# Designing a minibinder for an Aerococcus MaoC-like protein

This site on the Aerococcus MaoC-like protein poses a mixed chemical problem. It combines aromatic side chains, strands with exposed backbone groups, and a region rich in lysine and serine. A helical minibinder has to bury the nonpolar surface while finding partners for the polar groups it covers. All structures and outcomes here are model-based predictions, and none has been checked by experiment.

Target sequence: MEAIYLENCQVGLTFKSRSYHLSEEEAINFAKKYDPQPFHLDKQAAEDSFFKQLCASGWLVTSIMMRLMVESIPFKHGDIGAGVTLNWTKPVYPGDDLHIEGEITDFKPSKSKSDRGIAYVSVKVINQENDVVLENESKVVVFSKDKDFS

Starting binder, 93 residues: SEEAEIIREMLAIVQDMVDKKKIDDDGLEKGFLLMIKSPGYAKQLANLAFALIFYLRFVQSGDDDEDFKELAQENYDIIKKYEKELAEILENS

In silico complex, binder last:
Amino acid sequence: MEAIYLENCQVGLTFKSRSYHLSEEEAINFAKKYDPQPFHLDKQAAEDSFFKQLCASGWLVTSIMMRLMVESIPFKHGDIGAGVTLNWTKPVYPGDDLHIEGEITDFKPSKSKSDRGIAYVSVKVINQENDVVLENESKVVVFSKDKDFS
Amino acid sequence: SEEAEIIREMLAIVQDMVDKKKIDDDGLEKGFLLMIKSPGYAKQLANLAFALIFYLRFVQSGDDDEDFKELAQENYDIIKKYEKELAEILENS
């Protein structure tokens, strides 16, 4: 896919990632280090919890989304963030296959500088059952194709 | 409740940095730890924290750039949205 920059960034552009397989080992290891809730670590604790089953940390799901975004939404100058909101809509379980679908939903050229603008990007993380598990609304700074930062 | 105290403390941290218009490293660390302790309100707490970080990024620039002012205002509106949601949660707890 061609890189995205000011001159080719348009509302309605869509993106789809590869599938990412989430293993139980990865889910447990992430939780041990970063989000050690009992229902992310131990199957019996999870069965006794609100979630009823061992599930992945929402922060791991977000990290997977970011990886797939970098791979699939090729902003020429990188993902230069200007805003983010997230909504974890459904639990993710070890063994799930996740992919993203993204869309540029709005674009606002800079009023003061002709070499940049703000892209508004909606991203959904989707599991193997075609359920949305995470929603992301992002604002990304985009620059002219030949922008020189020197 | 423990969750109510987490929400009150987070709101205080956010308001302090908004009032100062300046990132406070200790406040950011405390806010992150509060987020982890309250998985039931992670959406509200996380989005409040993200909006705060981006608000302060554009306000602290000191730049009179109209685009930075607009981005700061958009993030400020999100801060107020989640502050309101969290305040409503406190009223109903």

At the start, the binder's helix 2 reaches target W59, helix 3 lies along target G81 to W88, and helix 4 faces target K108 to S112. Each design is made from the baseline, the best design so far, and compared with it. Residues belong to the binder unless labelled as the target's.

## 1. D26E/I36F/D67K/I79V

I36, in helix 2, hydrogen-bonds through its backbone to target Q37. D67, in helix 4, hydrogen-bonds to target S110 to S112, while D26 and I79 make no lasting contact. Carrying these substitutions, the binder is predicted to bind more strongly, and it becomes the baseline.

F36 keeps the backbone bond and adds packing on target Y34, D35 and W59. K67 trades hydrogen bonds for packing on target K108 to S110 and I118, and D63 pairs with target K113 and R116. A ring among aromatic neighbours plausibly helps, but no substitution is isolated.

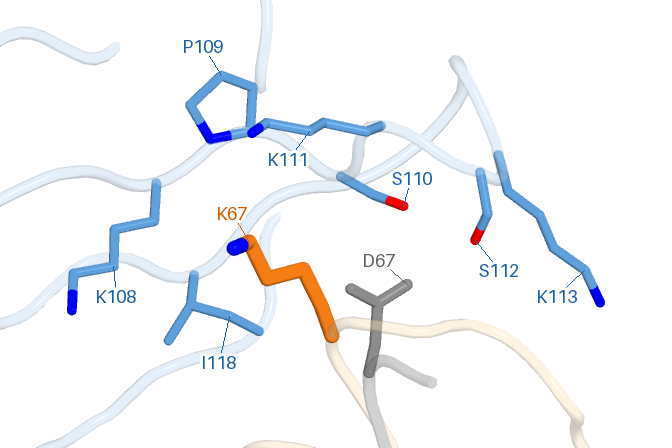
D67K beside target K108 to K113 and I118, with the old side chain gray, the new one orange and target residues blue. In every panel, a dashed line is a polar contact in that particular model; the discussion ignores those that don't recur across predictions.

## 2. K43E/F58L

Both positions lie in helix 3, where K43 rests on target N87 and F58 on target A82 and V141. The variant is predicted to be strongly affinity-lowering and is dropped.

The model cannot place it reliably. Reversing a charge or losing the ring's nonpolar cover could each be responsible.

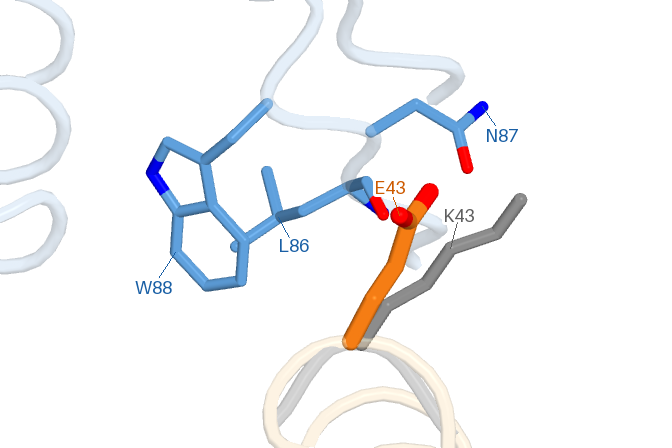
K43E near target L86, N87 and W88.

## 3. G40L/L71V

G40 sits in the loop before helix 3 without a regular partner. L71, in helix 4, packs against target A82, I118 and K139. The predicted change in binding is an increase, making this the baseline.

V71 retains target A82 and I118, while L40 has no stable contact. Elsewhere, P39 meets target F39, F68 meets target I118, and E74 pairs with target K108. The shorter valine may let helix 4 settle better, though replacing glycine could also stiffen the loop.

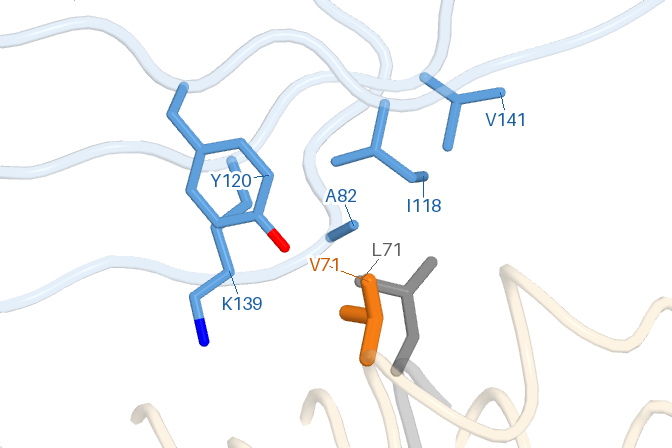
L71V among target A82, I118, Y120, K139 and V141.

## 4. P39G/K43N/A49L/K67D

P39 touches target F39, K43 touches target N87, and K67 lies along target K108 to S110. A49 has no consistent partner. With these substitutions, the binder is expected to bind about as well as the baseline, which stays.

G39 loses its contact and L49 makes none. N43 hydrogen-bonds to the backbone of target L86 and W88, and D67 forms a salt bridge with target K111. These polar gains may offset the lost packing.

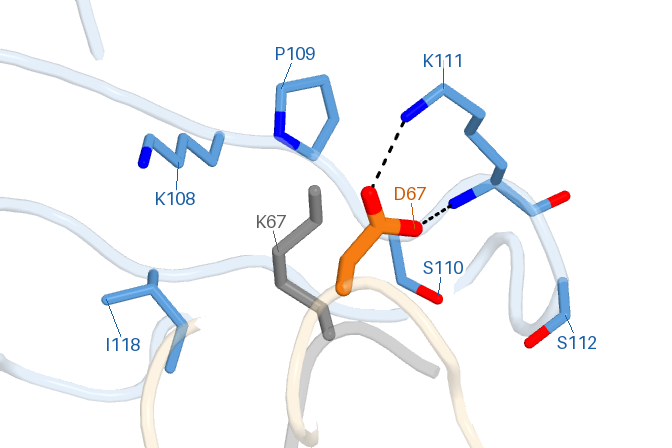
K67D beside target K108 to S112 and I118.

## 5. P39G/K43Y/F54A/E74R

P39 and K43 contact target F39 and N87. F54, in helix 3, covers target G81 to V84, while E74, in helix 4, pairs with target K108 and K139 and hydrogen-bonds to target Y120. The variant is computed to be severely affinity-lowering and is discarded.

No dependable binding mode emerges. Arginine facing lysines probably brings repulsion, and alanine would leave the strand uncovered.

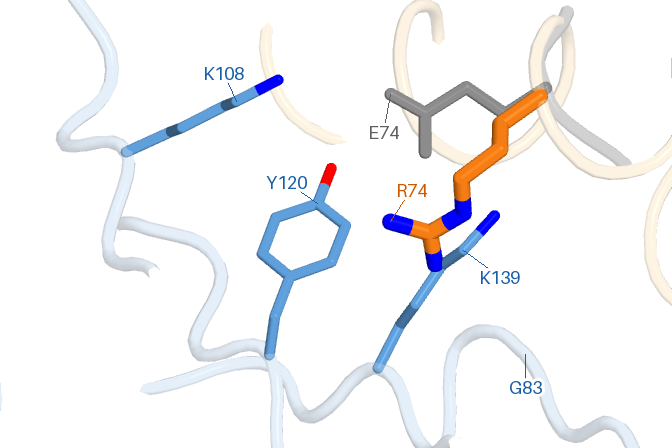
E74R laid onto the baseline's pose, near target K108, Y120 and K139.

## 6. F36R/K43F/F54N

F36 packs on target D35 and W59, K43 on target N87, and F54 on target G81 to V84. The predicted change in binding is a large decrease, so the baseline holds.

The complex is too uncertain to read. Exchanging both interface rings for polar groups likely sacrifices burial that a ring at 43 cannot restore.

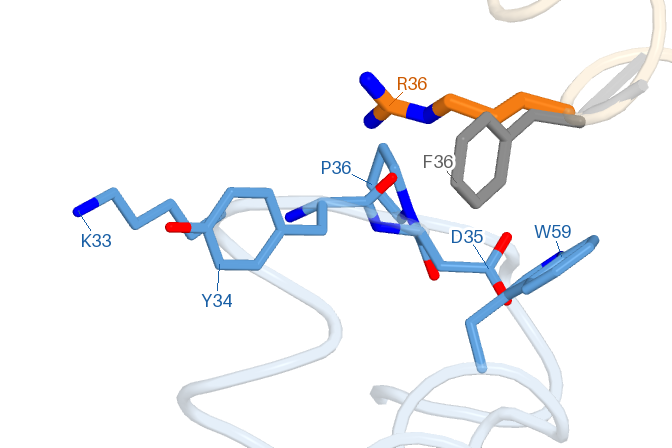
F36R laid onto the baseline's pose, near target Y34, D35 and W59.

## 7. P39A/L56A

P39 leans on target F39, whereas L56, in helix 3, has no sustained target contact. Carrying both alanines, the binder is predicted to bind far more weakly and is set aside.

Its placement is unresolved. Since design 4 tolerates losing the proline, L56 may matter by supporting the binder's own fold.

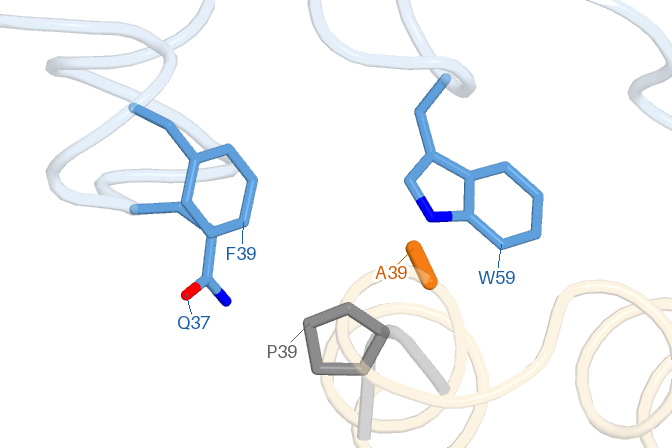
P39A laid onto the baseline's pose, near target Q37, F39 and W59.

## 8. A46R/D63T

A46, in helix 3, fits against target W59 and W88. D63, in the loop before helix 4, pairs with target K113 and R116. The variant is modelled as sharply affinity-lowering and is not kept.

No reliable complex results. Arginine is probably too large for the space by the tryptophans, and threonine cannot form the aspartate's salt bridges.

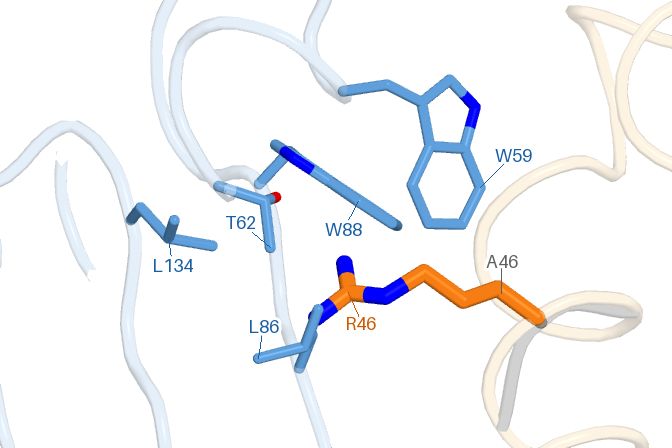
A46R laid onto the baseline's pose, near target W59, L86 and W88.

## 9. F36L/F54L/D65N

F36 contacts target D35 and W59, and F54 covers target G81 to V84. The loop residue D65 hydrogen-bonds to target S110 and S112. Predicted binding falls steeply, and the baseline remains.

The model settles on no clear arrangement. Leucine preserves hydrophobicity, so flat ring shape may matter, although D65N also removes a charge near target K113.

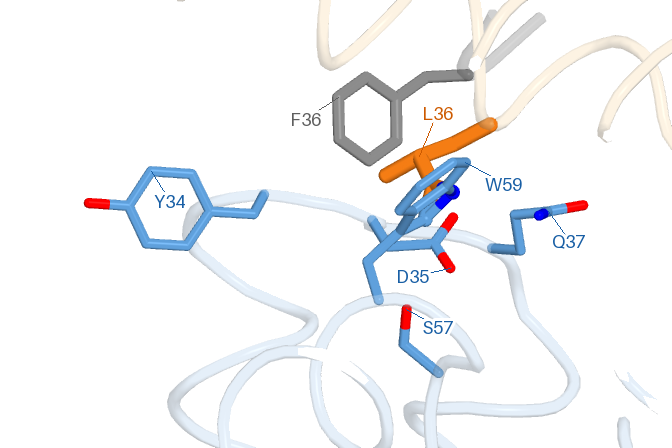
F36L near target Y34, D35, Q37 and W59.

## 10. D25E/F36Q/F54N/V71L

D25, in helix 2, has no regular partner. F36 meets target W59, F54 spans target G81 to V84, and V71 touches target A82 and I118. With these substitutions, the binder is expected to bind much more weakly and is dropped.

Its orientation is uncertain. As in design 6, losing both rings is a plausible cause.

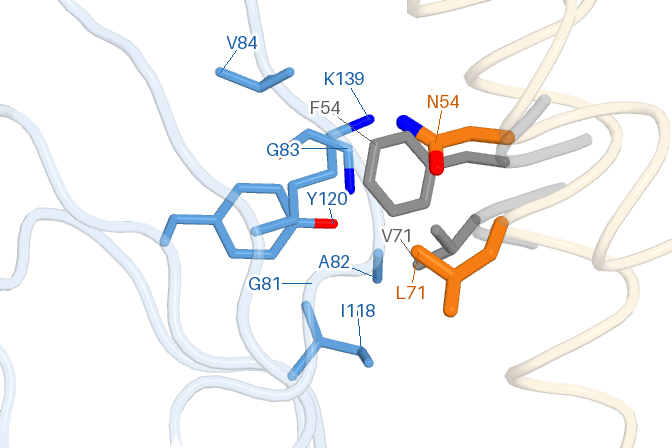
F54N and V71L near target G81 to V84 and I118.

## 11. K43E/F54H/K67D/V71L

K43 rests on target N87, F54 on target G81 to V84, K67 on target K108 to S110, and V71 on target A82 and I118. The variant is predicted to be strongly affinity-lowering and is not retained.

E43 hydrogen-bonds to target N87 and W88, and D67 to target S110 to S112. H54 covers only target A82 and G83, and L71 keeps the valine's partners. A46 loses target W88, while D63 and D64 lose salt bridges to target R116 and K113. The added hydrogen bonds apparently do not compensate.

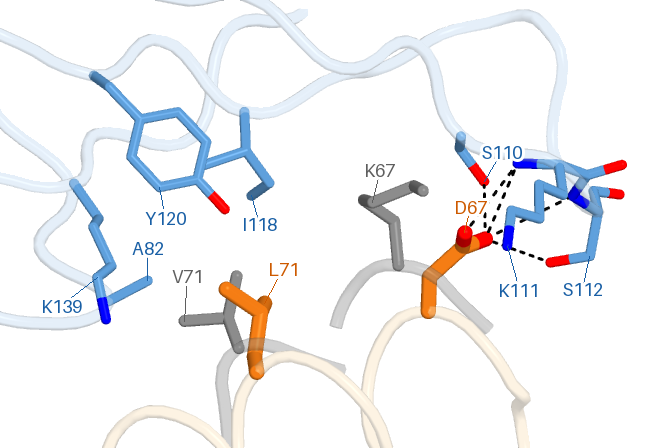
K67D and V71L near target A82, S110 to S112 and I118.

## 12. E66T/K67R/V71A/E74D

All lie in helix 4. E66 hydrogen-bonds to target S110 to S112, K67 packs on target K108 to S110, V71 on target A82 and I118, and E74 bridges target K108 and K139. The computed change in binding is a decrease, leaving the baseline in place.

T66 disengages, R67 sits near the like charge of target K111, and A71 only grazes its neighbours. D74 touches target K139 without the salt bridges. Shorter reach and repulsion probably both contribute.

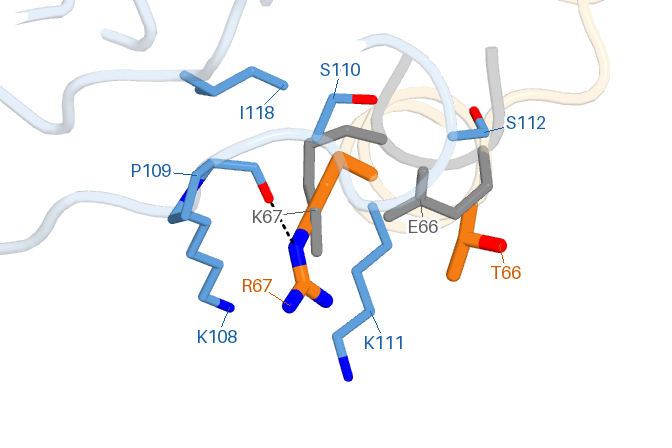
K67R and E66T beside target K108 to S112.

## 13. K43R/A46L/N47R/E70D

K43 touches target N87, and A46 touches target W59 and W88. N47, in helix 3, hydrogen-bonds to the backbone of target L86, while E70, in helix 4, pairs with target K108. Carrying this set, the binder is predicted to bind far more weakly and is discarded.

It cannot be positioned with confidence. Enlarging neighbouring residues on helix 3 likely crowds the strand, echoing design 8.

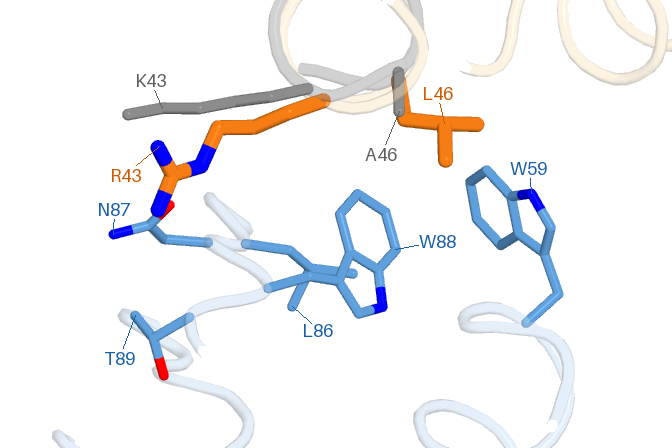
A46L and K43R laid onto the baseline's pose, near target W59 and L86 to W88.

## 14. P39K/N47D

P39 packs on target F39. N47 lies against target T85 and L86, bonding to the latter's backbone. The variant is modelled as heavily affinity-lowering, so the baseline stands.

K39 merely brushes target Q37. D47 keeps a backbone bond but loses packing on target L86, and F50 leaves target W59. Burying a carboxylate against the strand may be costly, though the lysine could share responsibility.

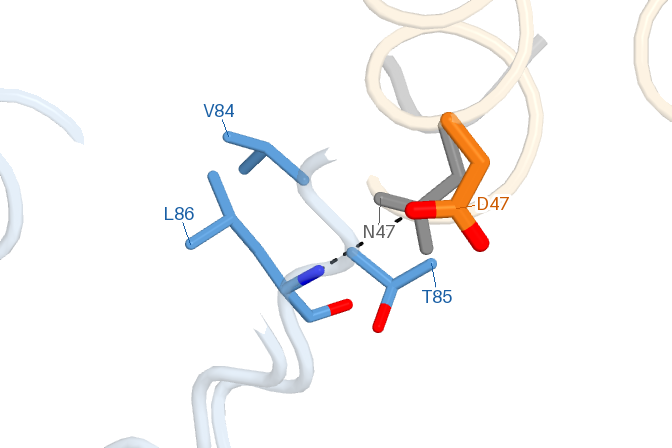
N47D beside target V84, T85 and L86.

## 15. K67D/V71L

K67 lies along target K108 to S110, and V71 against target A82 and I118. Predicted binding decreases, and neither substitution is kept.

D67 hydrogen-bonds to target S110 to S112, L71 gains no partner, and D63 and D64 lose their salt bridges. K67D accompanies no net loss in design 4, so the bulkier leucine is the likelier cause. Design 11 fares worse still, suggesting an added cost from K43E, F54H or both.

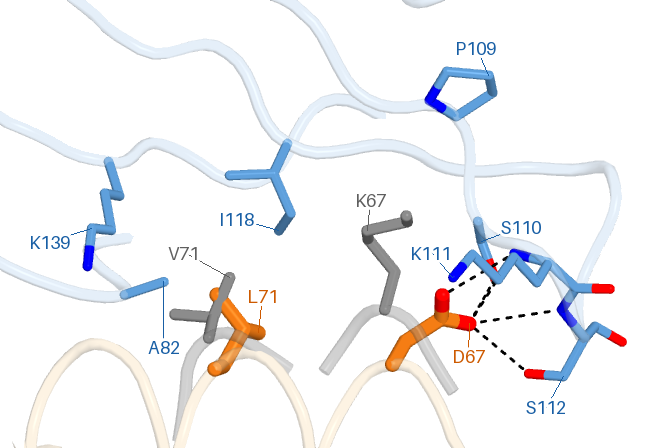
K67D and V71L near target A82, P109 to S112 and I118.

## 16. A42T/F54D/I78S

A42, in helix 3, grazes target W88, and I78, in helix 4, grazes target T85 and K139. F54 covers target G81 to V84. With these substitutions, the binder is expected to bind more weakly and is set aside.

T42 hydrogen-bonds to target W59 and D54 to the backbone of target G83, while S78 disengages. E70 and E74 both lose target K108. The new bonds seem insufficient to repay lost packing and charge pairing.

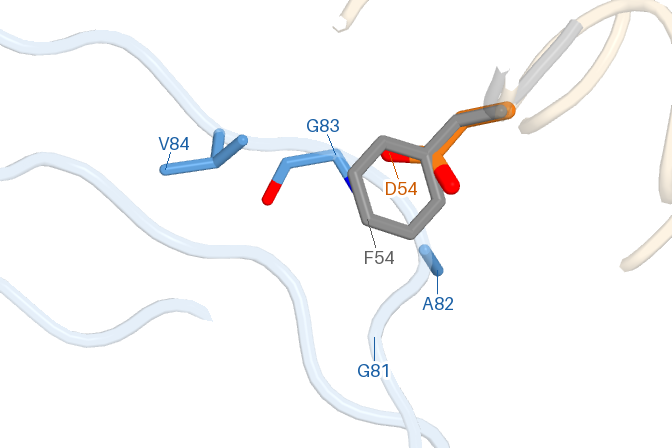
F54D beside target G81 to V84.

## 17. L33E/F54H/K67D

L33, in helix 2, makes no lasting contact. F54 spans target G81 to V84, and K67 lies along target K108 to S110. The variant is predicted to be affinity-enhancing and becomes the baseline.

E33 also lacks a partner, and H54 packs on target A82 and G83. D67 pairs with target K111, N75 hydrogen-bonds to target K139, and I78 packs on target T85. Histidine keeps a flat ring, and the added negative charge may suit this basic site. F54H/K67D also appears in design 11, so any benefit seems to depend on context, perhaps on retaining K43 and V71.

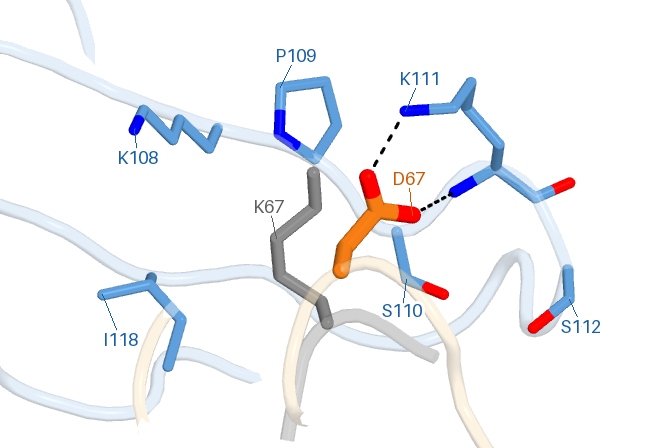
K67D beside target K108 to S112 and I118.

## 18. F36L/H54M/E74D

F36 packs on target D35 and W59, and H54 on target A82 and G83. E74 engages target K108, Y120 and K139. The computed change in binding is a large decrease, and the baseline is unchanged.

L36 keeps target W59 but loses target D35, and M54 retains the histidine's partners. D74 scarcely reaches target Y120 and K139. As in design 12, aspartate appears too short for the salt bridges, though the lost rings may also count.

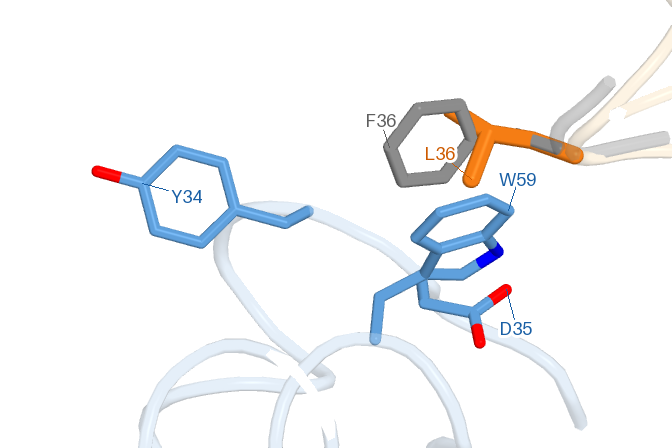
F36L near target Y34, D35 and W59.

## What the target wants

Design 17 is the best overall, with a confidently modelled interface and far stronger predicted binding than the start. It carries D26E/L33E/I36F/G40L/F54H/L71V/I79V, with position 67 back to aspartate.

Final binder: SEEAEIIREMLAIVQDMVDKKKIDDEGLEKGFELMFKSPLYAKQLANLAFALIHYLRFVQSGDDDEDFKEVAQENYDIVKKYEKELAEILENS

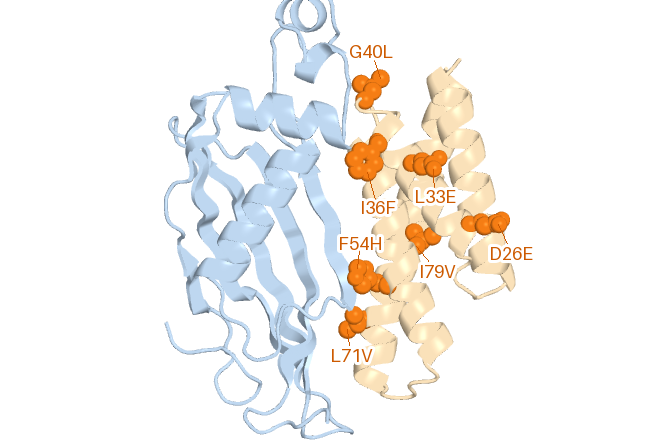
The final complex, with the target pale blue, the binder pale orange and side chains that differ from the start as orange spheres.

The predictions favor nonpolar cover around target W59, supplied by M35, an aromatic F36, a small A46 and F50. P39 and L40 extend that cover to target F39, F50 and F51. Along the strands, they favor K43 at target N87, a neutral N47 bonding to the backbone of target L86, and a flat ring, histidine or phenylalanine, at 54 over target A82 and G83.

Near target I118, the preferred combination is F68 with a compact V71. The basic region suits acids at 63, 65 and 74, with glutamate's reach at 74 engaging target K108, Y120 and K139. Position 67 accommodates aspartate or lysine, depending on context.

The predictions argue against bulk at 46, charge at 47, glutamate at 43, loss of the rings at 36 and 54, and shortening or reversing the charge of E74. Because these substitutions all occur in combinations, each preference remains an inference.